The starting design is a 76-residue helical minibinder, modelled against an AraC family transcriptional regulator from Actinomycetota.

Target sequence: MHAGVRDQFQDLIISGLLLSQRHNYSNSIGSRVEPAAPRSVRLAIQACEASPEEPITVTDMARVAGVSIRSLQDGFKKYVGMSPTEYLRDVRLNRVREDLLSERALNTSIADIAFSWGFTHLGRFAKTYHDRFGELPSETLRR

Starting design: PPPSPKEILEVFLEILKRVREGGKENGRFKEIREFIREKLGVDPDKAHLLALFARILIKKSIDMAIEVLEELLEEA

Folding the sequences together gives this model.
């Protein structure tokens, strides 16, 4: 049980260092540790959760995870049950819901909250939110 | 020429300390990315990648990240 929190931070820092030195070989780390592993999926999840408001791409996620795009997509399908893009959307939806239930909603419109988390089309956002949570954003806000 | 490993670690440490001591705008992704570009002179793609890692470190624990960075720099 010595793969602790300190080791996780060291691994993250070393990964960032290595990948920054070899951007044209962005998958170099991934080829040493085959990307079927839950660790590569966890790194991509961490990237989504750290910056969900940014227009991060599957390429960005794969680079952070140190794996190919294909390996990342396969790993998400196997271990998460959804694509990386779908996962990012889910993170964004949860953040919107948290804000709608918080004091931020007192001073910020539903539209501005959705835009702040990276949604770009309010009609699609409202439908996606309803599909995910079973209620409209306005209904969440009334609670 | 690309920045040395030590230079990258020093910039990460400075970012984390500025976020810990400063306002929340220092921890925003775009501010971190621009700071990296300014300090390291790397291309936009590398600055973007390094900013993603910095954000992960911030979200997990600024204090632990600083401690590990200081240890790595002492060993250099």

The binder's third helix forms most of the interface. Its Leu49, Phe53, Ile56 and Leu57 cover a largely nonpolar stretch of the target that includes Phe9, Leu12, Ile13, Leu19 and Val64. Alongside them, binder Asp45, His48 and Arg55 make polar contacts with target Arg63, Asp60 and Glu53, respectively. The fourth helix lies along the target's N-terminal helix, while the first and second touch target Leu17 and Glu54.

All structures and binding effects described here are predicted by computation rather than measured in a laboratory. Each trial edits the incumbent, the best design up to that point.

## Trial 1

With Phe29→His/Leu57→Met, the modelled interaction gets weaker, and the starting design remains the incumbent. Binder His29 still rests against target Glu54, and Met57 meets target Phe9, Leu12 and Ile13 just as leucine does. Since the partners are unchanged, the contacts do not explain the loss.

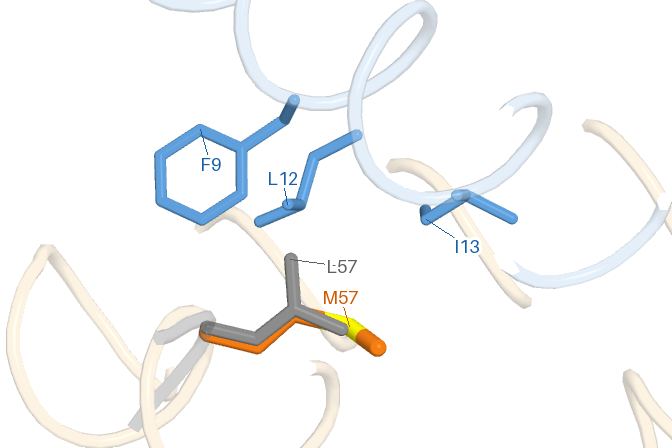
Leu57→Met beside target Phe9, Leu12 and Ile13, with the old side chain gray, the new one orange and the target's residues blue. Each close-up shows one of several predicted models, with close polar atoms joined by dashes; the text goes by what most predictions agree on, which may be fewer bonds.

## Trial 2

Phe29→Leu/His48→Arg is expected to give a much stronger binder, and it becomes the incumbent. Where histidine offers a hydrogen bond to target Asp60, the longer, positively charged Arg48 forms a salt bridge and also bonds to the backbone of target Pro55. Binder Leu29 keeps the contact with target Glu54 and adds a hydrogen bond through its own backbone.

Nearby, binder Arg55 gains a salt bridge to Glu54, and binder Ile56 reaches target Ala50. The pair seems to settle the binder against this acidic region, though neither edit can be credited alone.

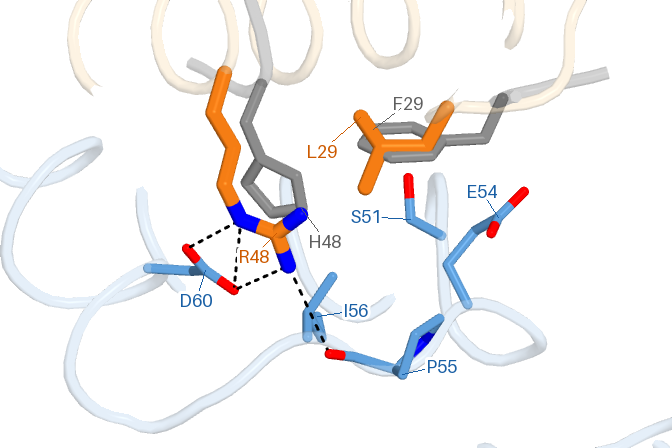
His48→Arg and Phe29→Leu, shown with target Ser51, Glu54, Pro55, Ile56 and Asp60.

## Trial 3

Leu29→Phe/Lys60→Leu makes the modelled interaction much weaker and is discarded. With phenylalanine back, the backbone bond to target Glu54 disappears, as does binder Arg55's salt bridge to that residue. Binder Leu60 keeps target Phe9 but loses Leu12, which lysine's long chain reaches. Arg48 is still present, so it appears insufficient to secure the polar network by itself.

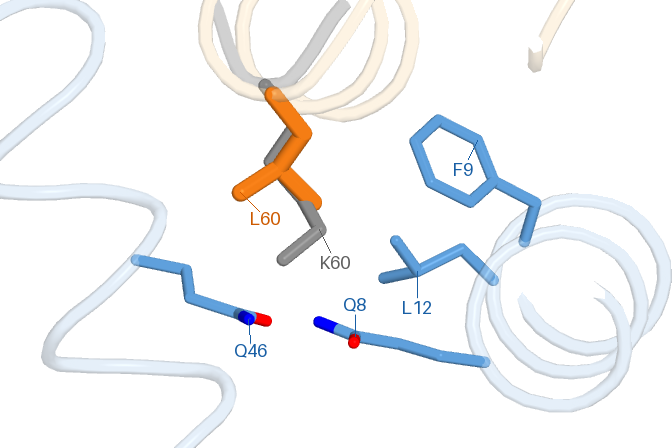
Lys60→Leu near target Gln8, Phe9, Leu12 and Gln46.

## Trial 4

After Phe53→Arg/Ile56→Met, the design is expected to be a far weaker binder, and the incumbent stays. Binder Arg53 finds hydrogen bonds to target Ser15 and the backbones of Leu12 and Val64, but gives up the ring's packing with Leu19 and Val64. Binder Met56 trades target Ala50 for Leu43 and Val64. The new hydrogen bonds may not repay the cost of placing a charge in nonpolar surroundings.

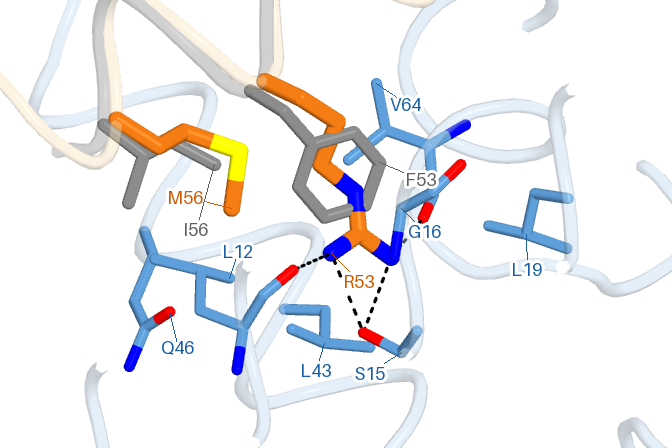
Phe53→Arg and Ile56→Met among target Leu12, Ser15, Gly16, Leu19, Leu43, Gln46 and Val64.

## Trial 5

The modelled interaction gets weaker with Ile8→Ala/Phe53→Tyr, so neither edit is kept. Binder Tyr53 preserves all of phenylalanine's contacts and adds a hydrogen bond to the backbone of target Val64. In the binder's first helix, the small Ala8 only grazes target Leu17, which isoleucine covers. Either that lost packing or the cost of burying a hydroxyl could be responsible.

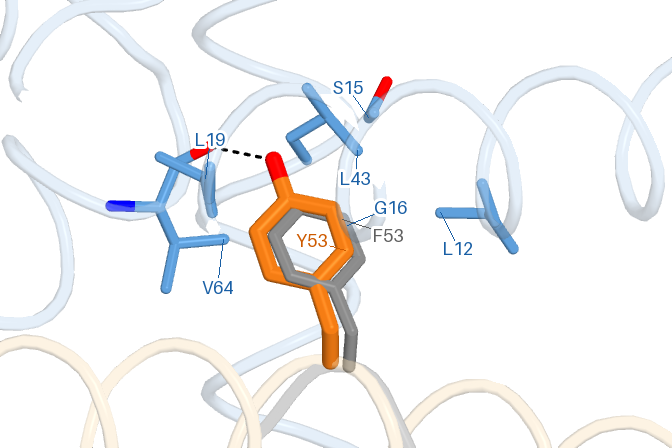
Phe53→Tyr with target Leu12, Ser15, Gly16, Leu19 and Val64.

## Trial 6

Leu29→Gln/Arg55→Gln is expected to yield a much weaker binder and is set aside. Binder Arg55 forms salt bridges with target Glu53 and Glu54 and hydrogen bonds with Ser51 and the Ala50 backbone. The shorter, neutral glutamine merely leans on Ala50. Binder Gln29 also lacks leucine's backbone bond to Glu54. The acidic loop is left without much of its polar support, a likely source of the loss.

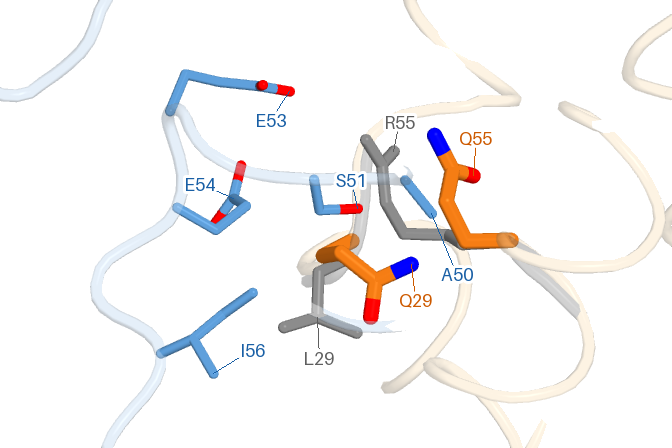
Arg55→Gln and Leu29→Gln beside target Ala50, Ser51, Glu53 and Glu54.

## Trial 7

Under Phe53→Gln/Leu57→His, the modelled interaction gets far weaker, and the incumbent holds. The variant cannot be placed reliably on the target. In the incumbent, these two binder residues together cover target Phe9, Leu12, Ile13, Leu19 and Val64. Making both polar plausibly strips the interface of its hydrophobic centre.

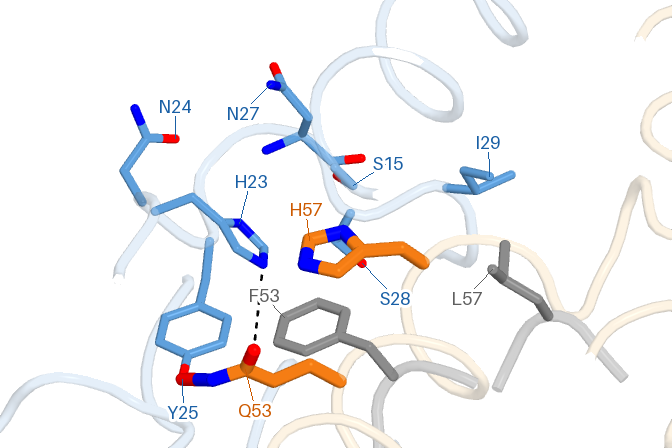
Phe53→Gln and Leu57→His, drawn with target Ser15, His23, Asn24, Tyr25 and Asn27.

## Trial 8

Ile56→Val/Ala65→Leu leaves the modelled interaction much weaker and is not adopted. No dependable binding arrangement emerges. Binder Ile56 normally fits among target Leu12, Gln46, Ala47 and Ala50, while Ala65, in the fourth helix, sits against target Phe9. Valine may underfill the first space, or leucine may crowd the second.

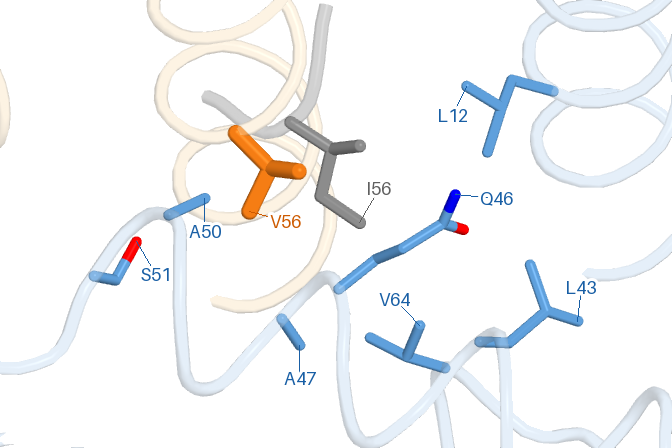
Ile56→Val near target Leu12, Gln46, Ala47 and Ala50, with the variant laid onto the earlier design's pose.

## Trial 9

The Leu29→Thr/Asp43→His variant is expected to be a far weaker binder, leaving the incumbent in place. Its position on the target is uncertain. Binder Asp43 is a loop residue with no lasting target contact, so the known interaction at stake is Leu29's with target Glu54. An effect of either edit on the binder's own fold is also possible.

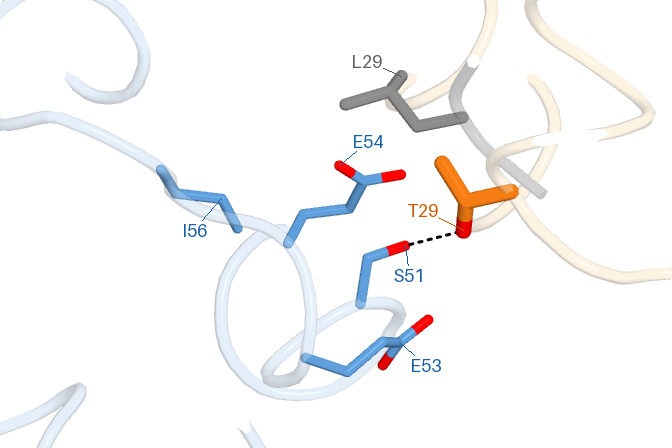
Leu29→Thr with target Ser51, Glu53, Glu54 and Ile56.

## Trial 10

With Ile8→Ser/Ile56→Phe, the modelled interaction weakens sharply, and both edits are dropped. The model offers no trustworthy complex. Serine removes the nonpolar side chain facing target Leu17, while phenylalanine brings a rigid ring to the site between target Leu12 and Ala47. That site may require a particular shape as well as hydrophobicity.

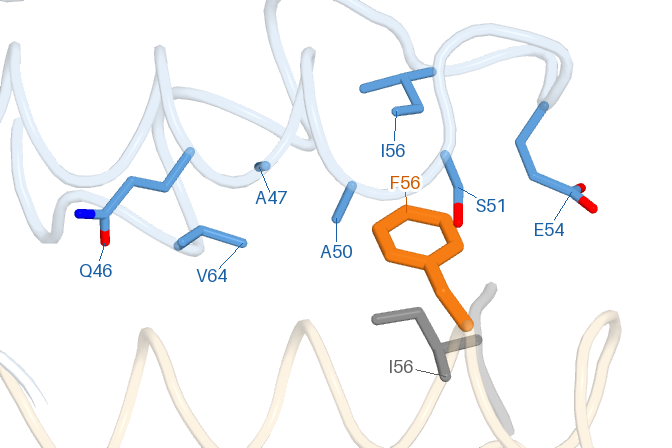
Ile56→Phe beside target Gln46, Ala47, Ala50 and Val64.

## Trial 11

Lys46→Gly/Leu57→Lys is expected to make a much weaker binder, so the incumbent is unchanged. The docking is again unresolved. Binder Lys46 only brushes target Ser20 and Arg22, but glycine could destabilize the third helix. Binder Lys57 would bring a charge to target Phe9, Leu12 and Ile13, which offer nothing to balance it.

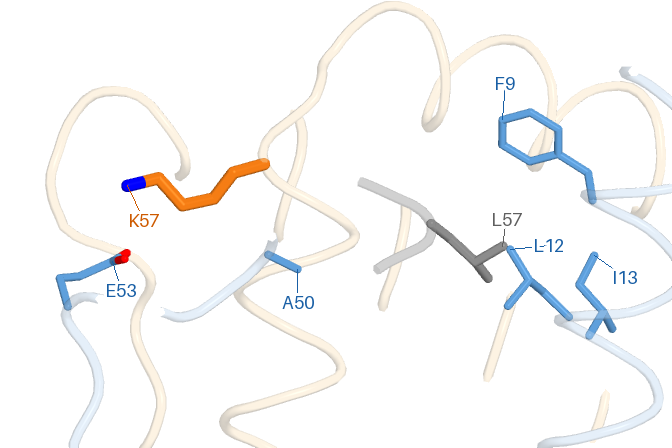
Leu57→Lys near target Phe9, Leu12 and Ile13, with the variant superposed on the earlier design's pose.

## Trial 12

The modelled interaction becomes far weaker with Leu29→Tyr/Leu49→Ile, and the pair is rejected. Binder Leu49 spans target Leu19, Ser20, Arg63 and Val64, whereas isoleucine, which branches closer to the backbone, retains only Arg63. Binder Tyr29 touches target Glu54 without the backbone bond, and binder Arg48 loses its bond to target Pro55. Both the nonpolar packing and the polar network appear to loosen.

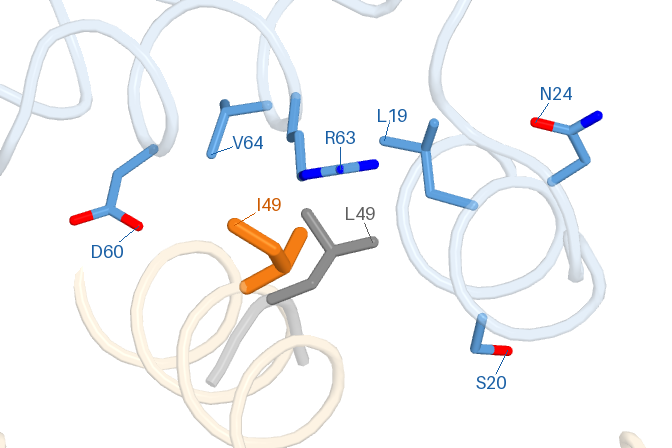
Leu49→Ile among target Leu19, Ser20, Asp60, Arg63 and Val64.

## Trial 13

Asp45→Glu/Ile56→Val is expected to produce a much weaker binder and is not carried forward. No convincing placement is found. Glutamate preserves the charge with which binder Asp45 pairs with target Arg63, but changes its reach. Valine at binder position 56 has now accompanied a large loss with different partner edits, which suggests, without proving, that isoleucine's extra carbon matters.

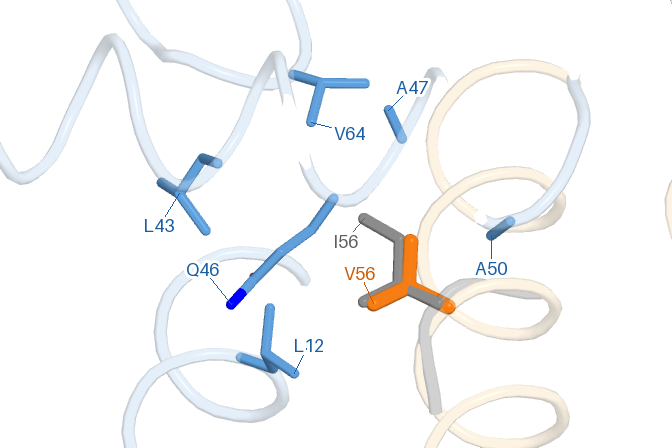
Ile56→Val with target Leu12, Leu43, Gln46, Ala47, Ala50 and Val64.

## Trial 14

Following Leu29→Asn/Lys60→Ser, the modelled interaction is much weaker, and the incumbent stands. The complex is too uncertain for its contacts to be read. Serine is probably too short to replace binder Lys60 across target Phe9 and Leu12, and asparagine may fail to reproduce Leu29's fit against target Glu54.

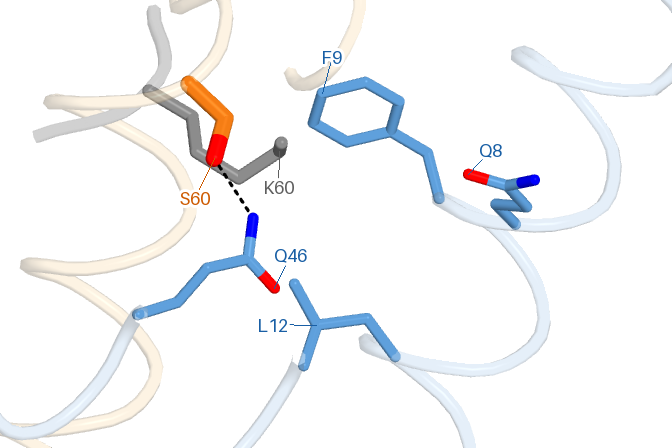
Lys60→Ser beside target Gln8, Phe9, Leu12 and Gln46.

## Trial 15

With Lys46→Thr/Leu72→Met, the modelled interaction gets stronger, and this design becomes the incumbent. Binder Thr46 settles against target Ser20, which lysine only skims, and the edit removes a positive charge near target Arg22. In the fourth helix, Met72 keeps leucine's partners, target Gln10 and Ile13. The clearer contact change is at position 46, but the flexible methionine may contribute too.

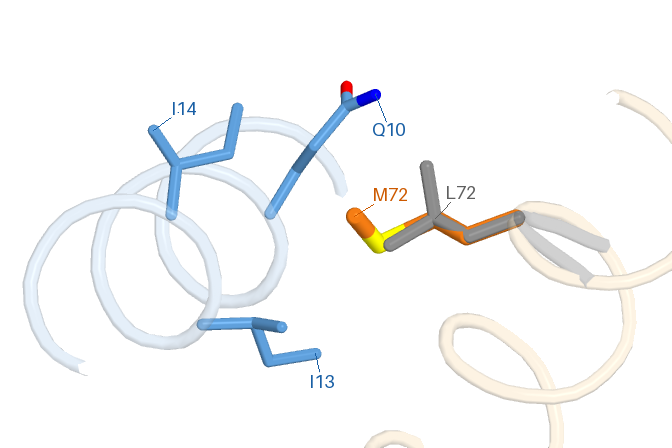
Leu72→Met against target Gln10, Ile13 and Ile14.

## Trial 16

Leu50→Glu/Ile56→Leu is expected to give a far weaker binder and is discarded. The variant has no well-defined seat on the target. Glutamate introduces a charge where binder Leu50 lies against target Ser20. Leucine at position 56 keeps isoleucine's size but moves its branch, which may spoil the fit by target Leu12 and Ala47.

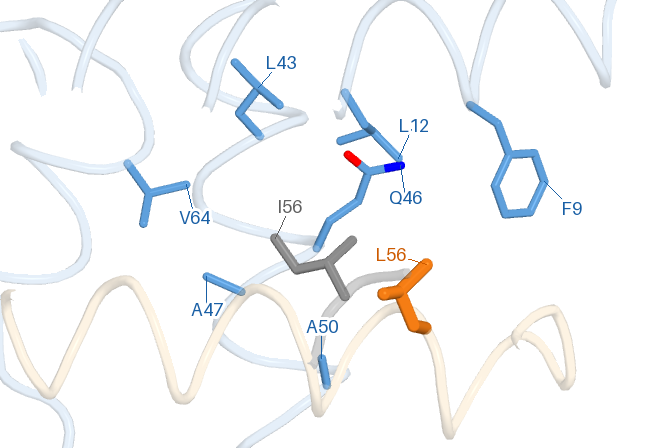
Ile56→Leu near target Leu12, Gln46, Ala47 and Ala50, with the variant overlaid on the earlier design's pose.

## Trial 17

Pro5→Glu/Met64→Leu leaves the modelled interaction about the same, so the incumbent is retained. Binder Glu5, like proline, makes only glancing contact with target Leu17. Binder Leu64 keeps target Phe9 and exchanges Met1 for Val5, while the backbone of binder Pro3 gains a hydrogen bond to target Gln21. These peripheral positions seem tolerant, unless opposing effects cancel.

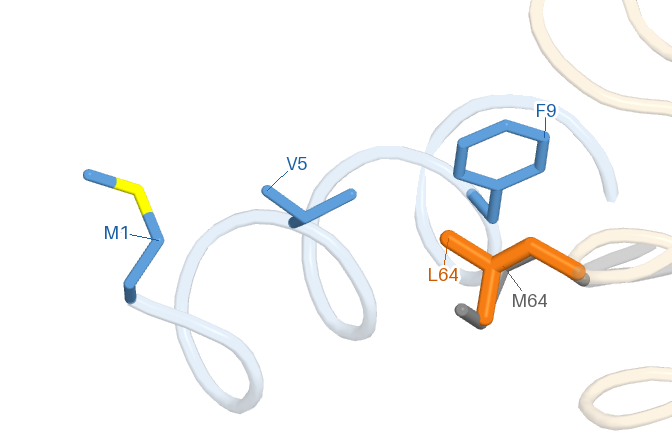
Met64→Leu with target Met1, Val5 and Phe9.

## Trial 18

The modelled interaction gets much weaker with Phe53→Ile/Leu69→Trp, and neither edit survives. The binder shifts, and neither new residue keeps a steady contact with the target. Binder Leu9 also loses target Leu17, and binder Leu50 loses target Ser20. Isoleucine may be unable to replace the flat ring over target Gly16, or tryptophan may be too bulky for Leu69's place against target Ile13.

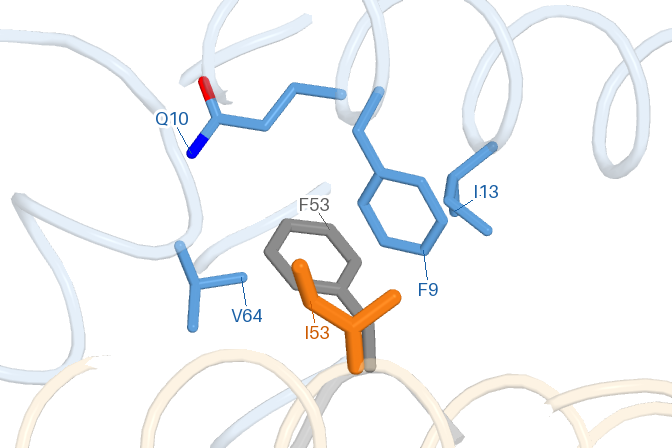
Phe53→Ile with target Phe9, Gln10, Ile13 and Val64, the old binder being laid onto the new pose.

## Trial 19

Phe12→Trp/Lys59→His is expected to give a stronger binder, and it becomes the incumbent. Binder Phe12 has no consistent target contact, but the larger tryptophan reaches from the first helix to target Ile13, Gly16 and Leu17. Binder His59 keeps target Ala50 and adds Glu49, and binder Pro5 closes on target Leu17. Together, the added packing seems to outweigh the loss of a salt bridge between binder Arg28 and target Glu54.

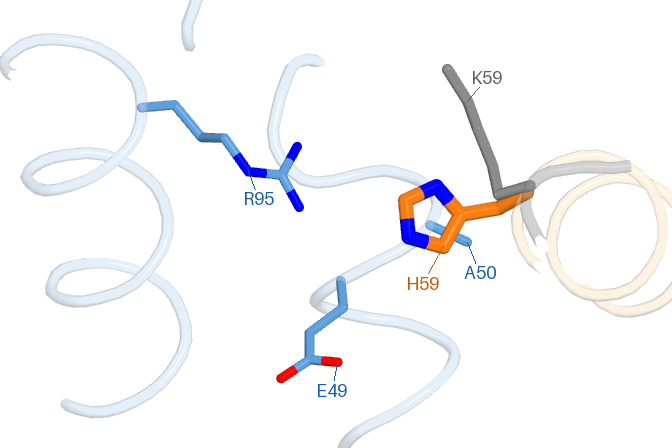
Lys59→His beside target Glu49, Ala50 and Arg95.

## The final design

The best design overall carries Phe12→Trp/Phe29→Leu/Lys46→Thr/His48→Arg/Lys59→His/Leu72→Met. It is expected to be a much stronger binder than the starting design, and its interface is modelled with confidence.

Final sequence: PPPSPKEILEVWLEILKRVREGGKENGRLKEIREFIREKLGVDPDTARLLALFARILIHKSIDMAIEVLEEMLEEA

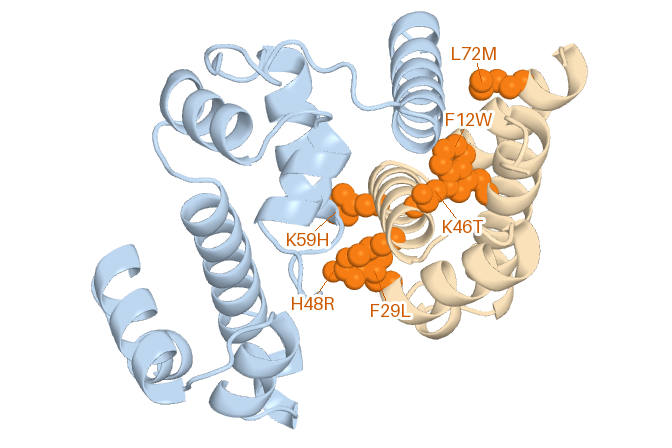
The whole final complex, with the target pale blue, the binder pale orange and the side chains that differ from the start as orange spheres.

## What this target wants

The predictions favor a closely fitted hydrophobic centre on the binder's third helix: Leu49 by target Leu19 and Val64, Phe53 over Gly16, Ile56 between Leu12 and Ala47, and Leu57 against Phe9 and Ile13. Every variant altering these positions fares worse, even with similar side chains, although each also carries a second edit.

Beside that centre, they favor long, positive side chains facing the target's acids, with binder Arg48 at Asp60 and Arg55 at Glu53 and Glu54. Leucine is preferred at binder position 29, where it is the only residue tried that shows the backbone bond to Glu54.

At the margins, the predictions favor added packing, as in the designs with binder Thr46 and Met72, then Trp12 and His59. They also favor keeping binder Ile8 against target Leu17 and the long Lys60 across target Phe9 and Leu12. They disfavor charged or polar groups in the centre, changes of size or branching there, and loss of the positive charge beside the target's acidic loop.